# Fitting a minibinder to a phosphopantetheinyl transferase

The surface this minibinder covers runs from a stretch of beta strand, across helices where arginines mingle with hydrophobic side chains, to a loop bearing a tyrosine. It belongs to a 4'-phosphopantetheinyl transferase domain-containing protein from the fungal order Tremellales. Every structure and every effect on binding described here comes from computation, with nothing measured at the bench.

The target sequence: MLLGIGIDILSLSRFEGVIARRGFQVVAKRICCARELDEFGALRDDPGLRIRYLSGRWAIKEAAYKSLYPHVRTTFRSFDLRKSKGSGQPKLHLIGHTTSKPEQSHGDGDSNIDVEEVDLVASLSHDAGVVVGVVIAQRRG

The starting binder, with 64 residues and three helices: MSEIEKIIKQLKFAIVMLIVELYFKKNGYDDLDAFFDDDDDEAYFYYRRRQYEYIYRIFQRRMQ

Backbone model:
């Protein structure tokens, strides 16, 4: 069952500005889940590689959030972007969701959706100083 | 509603939201700075949900 489709477009120059002002570690901690933060820390000391890692995750996780509206409440750290061993194709995993206390019922939709019931199909593209993320959210069975 | 109609509706909404966001960015709103200025992730996404709810309701009425 289709839950939603999300699209996000990110300016690399604006994102680089955030990195320059706040530093890689501060930005990584706000975007990455624990596994991704470990992976980020193991990357080569290459600013381009690090920017690409973080900017891609911003774009894809914004798109993922949009694809799950209004059915599942998430933050950036609710998602883990992994590579498939077989194809190397990116696979986005929903590893948790947040329960906001102030307005839990407004726009929530199906609040009993389990994280294991959610399948996220994701695509990421980089070109011309822009990062584009597209996510399709589907409910299994 | 057919599965194809559901997909088209979701794609239209995704495009509308993208256009609205691009319009706000062009007019000086910067969600990147807003996110990193406040370390409360849930507050950021709560505000985003309210924005989406408003636009979604308008979109639903226009599609009648």
């Amino acid at each position: 069952m289709l839950l939603g489709i999300g699209i996000d477009i990110l300016s690399l120059s604006r994102f680089e500005g955030v990195i320059a002002r706040r530093g890689f570690q501060v930005v990584a901690k706000r975007i990455c889940c624990a596994r991704e933060l470990d992976e980020f820390g193991a990357l080569r000391d290459d600013p381009g590689l690090r920017i690409r890692y973080l900017s891609g995750r911003w774009a894809i996780k914004e798109a993922a959030y949009k694809s799950l509206y209004p059915h599942v409440r998430t933050t950036f750290r609710s998602f883990d972007l992994r590579k498939s061993k077989g194809s190397g194709q990116p696979k986005l995993h929903l590893i948790g969701h947040t329960t906001s206390k102030p307005e839990q019922s407004h726009g929530d939709g199906d609040s009993n959706i389990d994280v294991e019931e959610v399948d996220l199909v994701a695509s990421l593209s980089h070109d011309a100083g822009v990062v584009v993320g597209v996510v399709i959210a589907q409910r299994r069975g | 509603m057919s599965e194809i109609e559901k997909i088209i509706k979701q794609l239209k909404f995704a495009i509308v939201m993208l256009i609205v966001e691009l319009y706000f960015k062009k007019n000086g709103y910067d969600d990147l700075d807003a996110f990193f200025d406040d370390d409360d992730d849930e507050a950021y996404f709560y505000y985003r949900r309210r924005q989406y709810e408003y636009i979604y309701r308008i979109f639903q009425r226009r599609m009648q």

Helix 1 of the binder lies along the target's strand, helix 2 sits against its helices, and helix 3 extends to the loop. In each round, a script makes one or more replacements in the incumbent, the best binder so far.

## 1. What do K25->R and D38->G do together?

Binder K25, in helix 1, hydrogen-bonds to the backbone of target I9 and sits near the like-charged target R14. Binder D38, in a loop, uses its backbone to hydrogen-bond to target R30.

The pair is predicted to improve binding and is carried forward. R25 keeps the hydrogen bond and adds a salt bridge to target D8, while glycine preserves the backbone contact. The new bridge is a plausible cause, though neither replacement is tested alone.

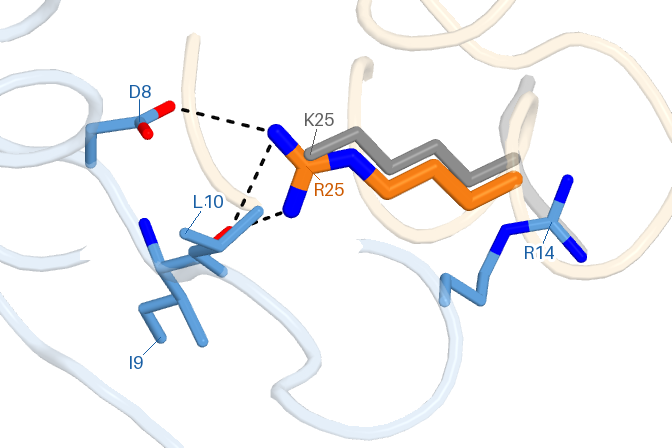
K25->R near target D8, I9 and R14, with the old side chain gray, the new one orange and target residues blue. The close-ups each come from a single predicted structure, whose polar contacts are dashed; only those that persist from model to model count as bonds in the text.

## 2. How do L18->D and F36->L fare?

Binder L18 rests on target I9. F36, in the binder's helix 2, nestles among target V18, R22, V27, R30, I31 and W58.

This variant is predicted to bind far more weakly and is dropped. D18 pairs with target K66 but approaches the negative target D8, and L36 no longer reaches target V18, I31 or W58. Both the added charge and the underfilled pocket could contribute.

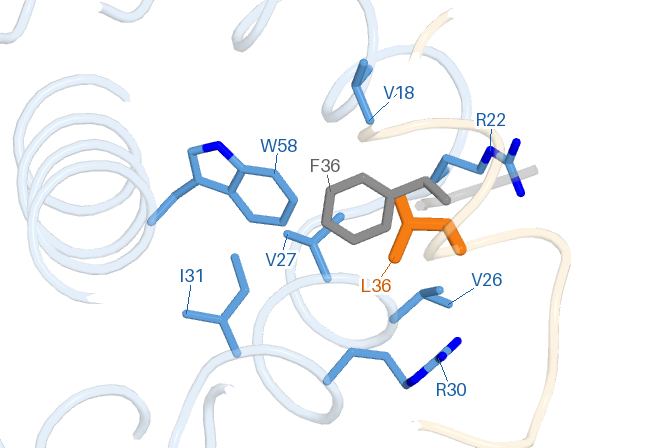
F36->L among target V18, R22, V27, R30, I31 and W58.

## 3. Does Q10->E make a difference?

Binder Q10 lies against L2, G4 and I5 of the target's strand.

The replacement is predicted to be neutral, so the incumbent stays. Glutamate covers the same residues, suggesting that shape matters more than charge here.

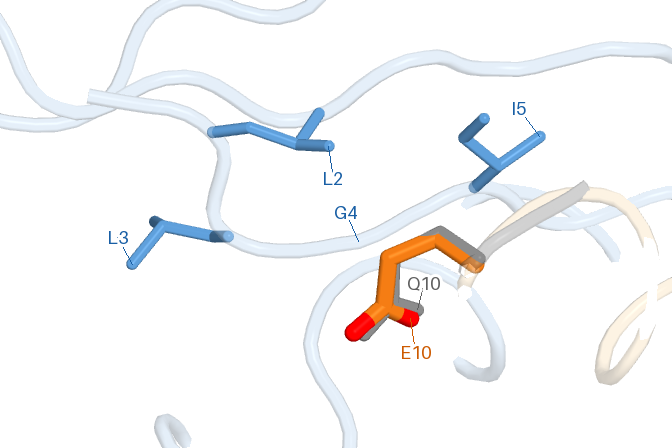
Q10->E beside target L2, L3, G4 and I5.

## 4. What happens with D41->E?

Binder D41, in helix 3, forms a salt bridge with target R30 and leans on target T75.

The longer acid is predicted to impair binding and is not kept. E41 pairs with target R77 and gives up both earlier contacts. With the charge unchanged, the likely problem is reach.

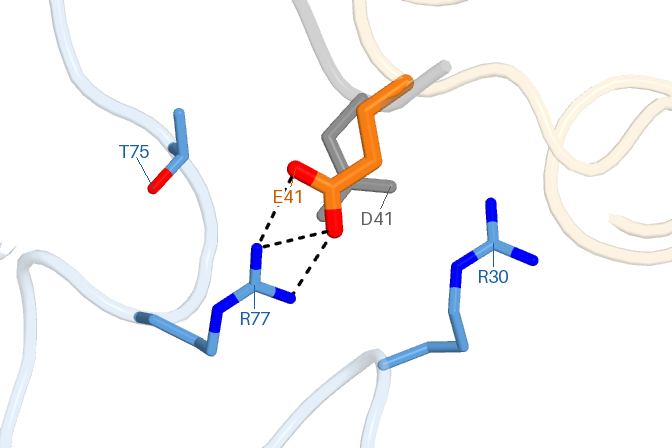
D41->E with target R30, T75 and R77.

## 5. What if D31->L and E53->D accompany D41->E?

Binder D31 sits near two target acids, D8 and E62. Binder D41 meets target R30 and T75, and the backbone of binder E53 hydrogen-bonds to target Y69.

Predicted binding is about the same, and the incumbent stands. L31 removes a like-charge pairing and grazes target W58, E41 again turns to target R77, and D53 gains a hydrogen bond to target Y69. Since D41->E alone is deleterious in silico, one or both companions probably compensate.

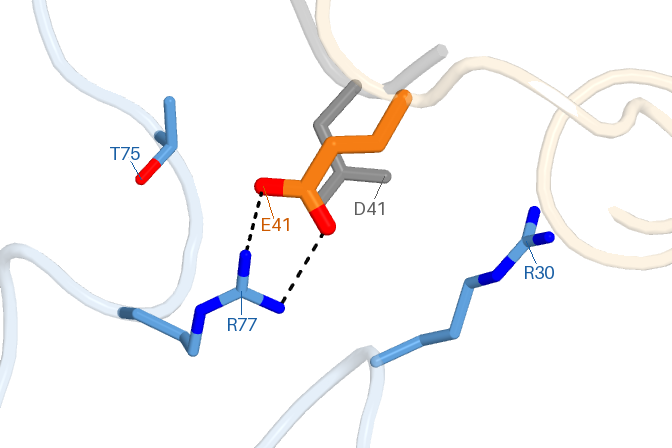
D41->E, one of this round's replacements, near target R30, T75 and R77.

## 6. Does M17->L matter?

Binder M17, in helix 1, has no consistent contact with the target.

With leucine, the design is predicted to bind more tightly and becomes the incumbent. L17 has no consistent contact either, so direct interactions do not explain the gain. Binder L11 now meets target I5 and binder Y52 meets target Y65, perhaps reflecting a small shift in how the helices sit.

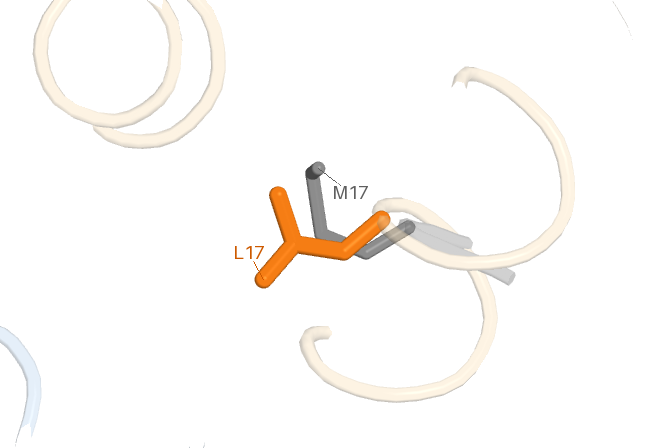
M17->L, with no target residue close enough to be drawn.

## 7. What comes of A14->S and E53->F?

The small side chain of binder A14 tucks against target I5 and I7. Binder E53 holds target Y69 through its backbone.

The variant underperforms in silico and is set aside. S14 keeps target I7 but loses target I5, while F53 retains the backbone bond. A hydroxyl may suit the greasy strand poorly, although the phenylalanine could share the blame.

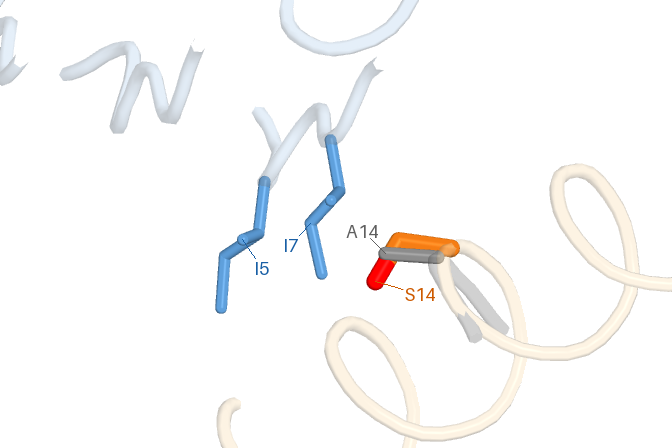
A14->S against target I5 and I7.

## 8. What does L18->D do on its own?

Binder L18 makes a hydrophobic contact with target I9.

Aspartate is predicted to be deleterious, so leucine stays. D18 bridges to target K66 but sits near target D8, and binder R25 loses its links to target D8 and I9. The new salt bridge apparently cannot repay the cost of trading a hydrophobic contact for an acid beside another acid.

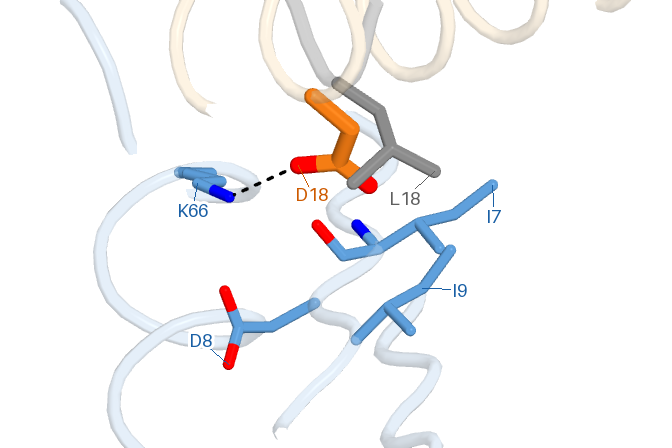
L18->D near target I7, D8, I9 and K66.

## 9. How do Q10->E, E21->I and D41->E combine?

Binder Q10 covers target L2, G4 and I5. Binder E21 pairs with target K66, close to the target acids D8 and E62, while binder D41 engages target R30, T75 and R77.

Together they are predicted to impair binding severely, and none is kept. E10 holds its contacts, I21 only brushes target K66, and E41 loses target R30. Earlier, Q10->E alone is neutral and D41->E less damaging than this, so the missing bridge to target K66 may add to the loss.

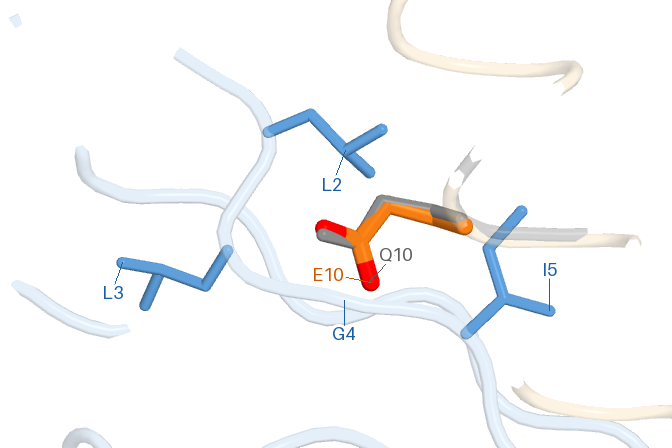
Q10->E along the strand formed by target L2, L3, G4 and I5.

## 10. What changes with I7->M?

The binder's I7, early in helix 1, makes only glancing contact with target L2 and I5.

Methionine is predicted to leave binding essentially unchanged and is not adopted. It settles against target L2, but a closer fit at this edge seems to count for little.

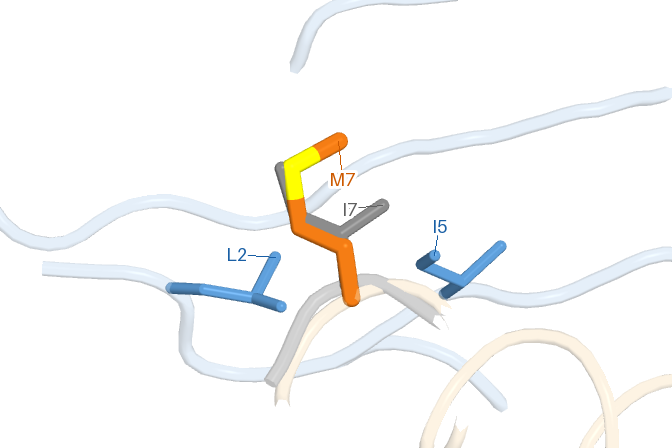
Binder I7->M next to target L2 and I5.

## 11. What is the effect of F13->Y, F36->Y and Y52->M?

Binder F13 skims target Y69, binder F36 fills the pocket that includes target I31 and W58, and binder Y52 lies across target Y65, K66 and Y69.

The trio underperforms by a wide margin in silico and is discarded. Y13 and M52 keep their predecessors' partners, whereas Y36 loses target I31 and W58. The hydrophobic pocket may accommodate a hydroxyl badly, though this round does not isolate that change.

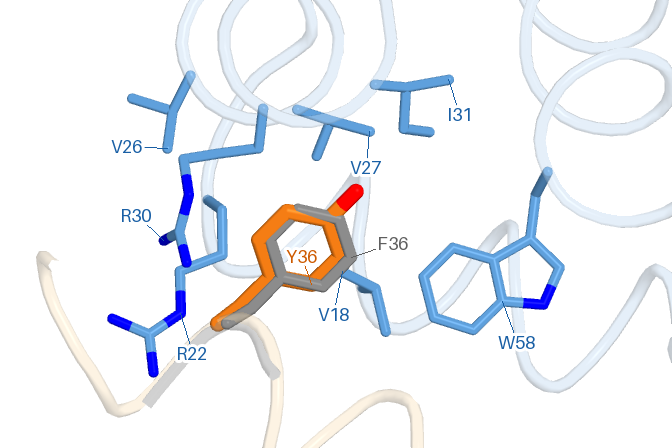
F36->Y surrounded by target V18, R22, V27, R30, I31 and W58.

## 12. Where do L22->D, D33->G and E53->D lead?

Binder L22 has no regular target partner, binder D33 forms a salt bridge with target R21, and binder E53 has its backbone bond to target Y69.

This design is predicted to bind far more tightly and takes over as incumbent. D53 adds a hydrogen bond to target Y69, as in round 5, while D22 stays clear of the target and G33 hardly reaches target R21. Elsewhere, binder L17, L18 and F36 pick up target K66, I7 and F15 respectively, and binder R25 lets go of target D8 and I9. The new bond and rearranged packing may explain the gain, but no single replacement can claim it.

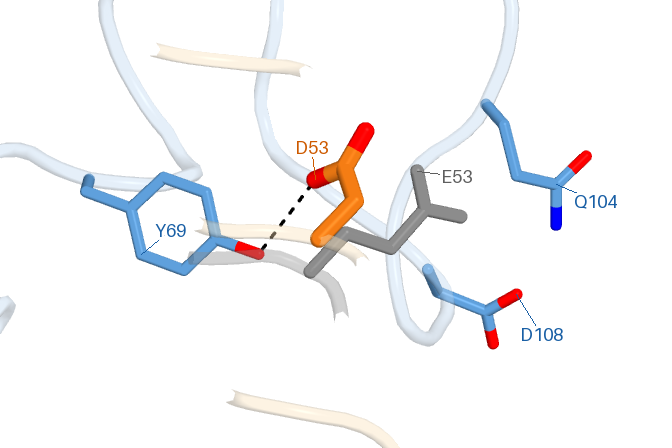
E53->D with target Y69, Q104 and D108.

## 13. What follows from L32->Q and R48->T?

Binder L32, in helix 2, sits among target L10, R14, V18 and W58. Binder R48 bridges to target E62 and rests on target Y65.

The pair is predicted to be strongly deleterious and is rejected. Q32 retains only target W58, and T48 only target Y65. Lost hydrophobic packing, the lost salt bridge or both are the likely cause.

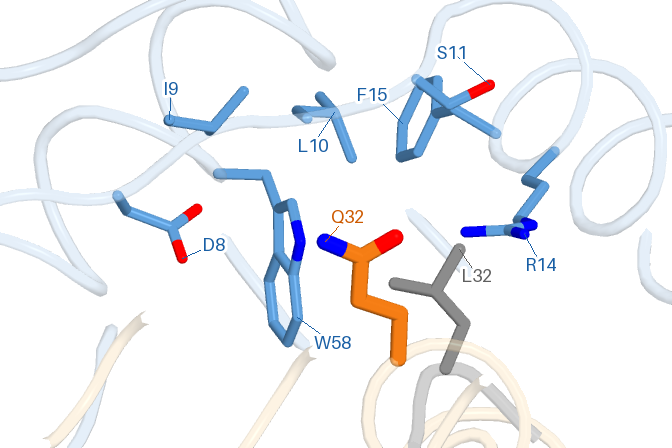
L32->Q near target L10, R14, F15 and W58.

## 14. How do L17->H, D31->M and D39->Q play out?

Binder L17 now touches target K66, binder D31 pairs with target R14, and binder D39 just reaches target R30.

The result is predicted to bind more weakly, leaving the incumbent in place. H17 still meets target K66, M31 only grazes target W58, and Q39 has no lasting contact. Losing the bridge to target R14 is a possible reason. That bridge is absent from the incumbent of round 5, where D31 is also replaced.

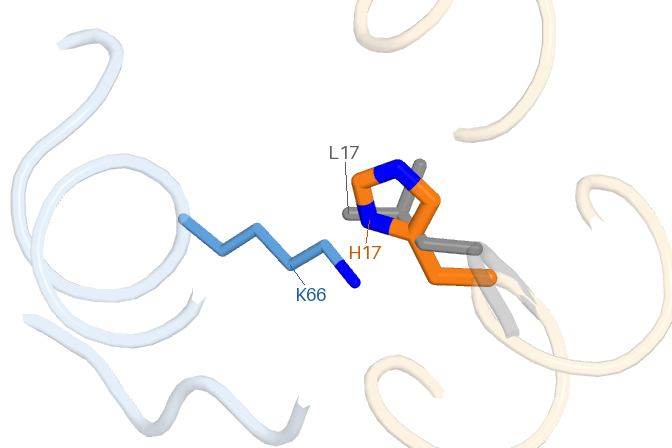
L17->H beside target K66.

## 15. What does D41->E do in this incumbent?

Here binder D41 bridges to both R30 and R77 of the target while resting on target T75.

Glutamate again underperforms in silico, and aspartate stays. E41 keeps only target R77, supporting the idea that the shorter acid fits better between the arginines.

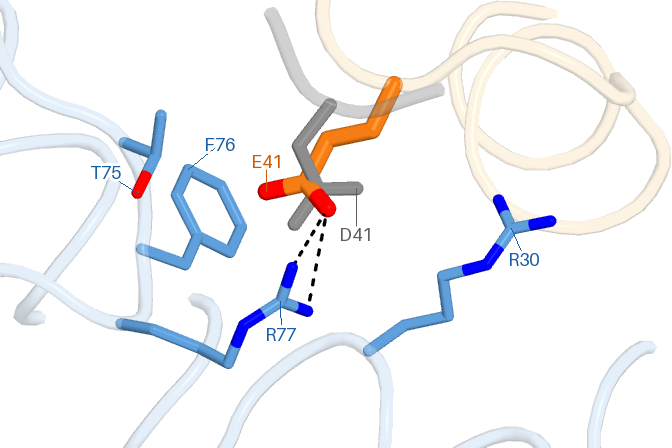
D41->E among target R30, T75, F76 and R77.

## 16. What about F36->L with I55->T?

Binder F36 now contacts target F15, V18, V27, R30, I31 and W58. Binder I55, in helix 3, has no stable target partner.

Binding is predicted to be much weaker, so neither is retained. L36 keeps a backbone bond to target R22, but its packing shrinks to target V18 and V27, and T55 remains off the interface. The emptier pocket is the likelier cause, though an effect of T55 on the helix cannot be excluded.

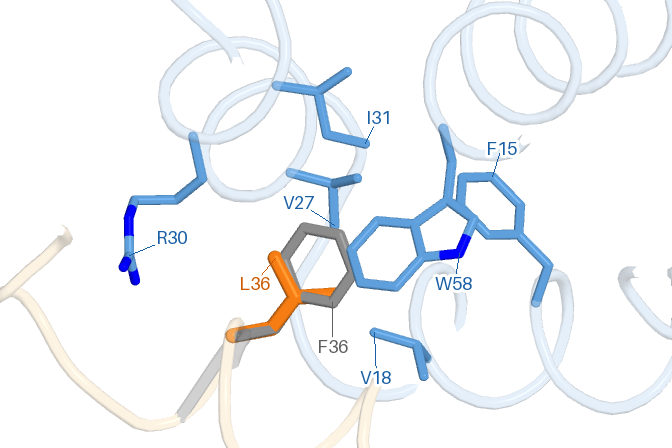
F36->L facing target F15, V18, V27, R30, I31 and W58.

## 17. How do A34->M, F36->L and Y46->R perform?

Binder A34 makes no sustained target contact, binder F36 occupies its pocket, and binder Y46 lightly touches target R73.

The combination is predicted to impair binding greatly and is dropped. Neither M34 nor R46 finds a steady partner, and L36 loses target F15, I31 and W58. Every variant carrying F36->L falls far behind despite different companions, which points to the missing ring without proving it.

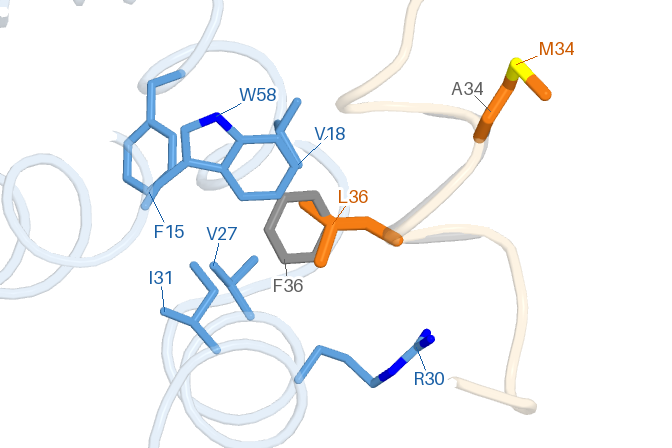
F36->L and A34->M with target F15, V18, V27, R30, I31 and W58.

## The resulting design

The best design is the one from round 12, which is predicted to bind far more tightly than the start. It carries M17->L, L22->D, K25->R, D33->G, D38->G and E53->D.

Its sequence: MSEIEKIIKQLKFAIVLLIVEDYFRKNGYDDLGAFFDGDDDEAYFYYRRRQYDYIYRIFQRRMQ

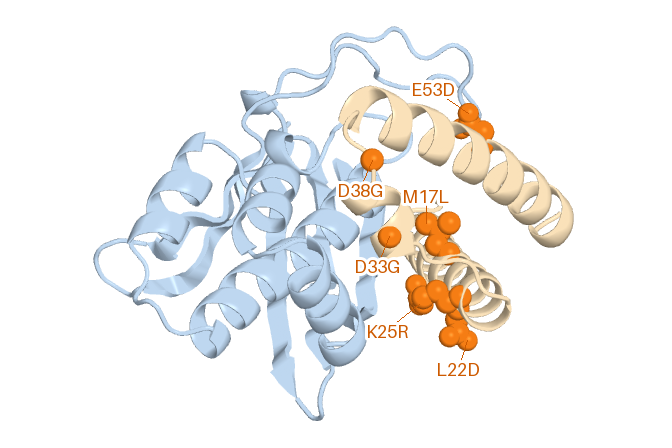
The final complex, with the target pale blue, the binder pale orange and side chains that differ from the start as orange spheres.

## What this target wants from a binder

The predictions favor a hydrophobic center on helix 2, with binder L32, F35 and F36 gathered around target W58. Phenylalanine appears best suited to position 36, although its alternatives are only tried alongside other replacements. Along the target's strand, they favor nonpolar side chains at binder positions 14 and 18, while position 7 tolerates methionine and position 10 glutamate.

Around that center, the favored design matches the target's charges: binder E21 with target K66, D31 with target R14, R48 with target E62, and a short acid, D41, between target R30 and R77. At the loop, binder Y52 packs against target Y69 and binder D53 hydrogen-bonds to it. Leucine at binder position 17 is the only replacement predicted to help on its own.

The clearest things to avoid, by these predictions, are aspartate at binder position 18 and glutamate at 41. Combined replacements also argue against shrinking or hydroxylating F36, making L32 polar, and removing the salt bridges of E21 or R48.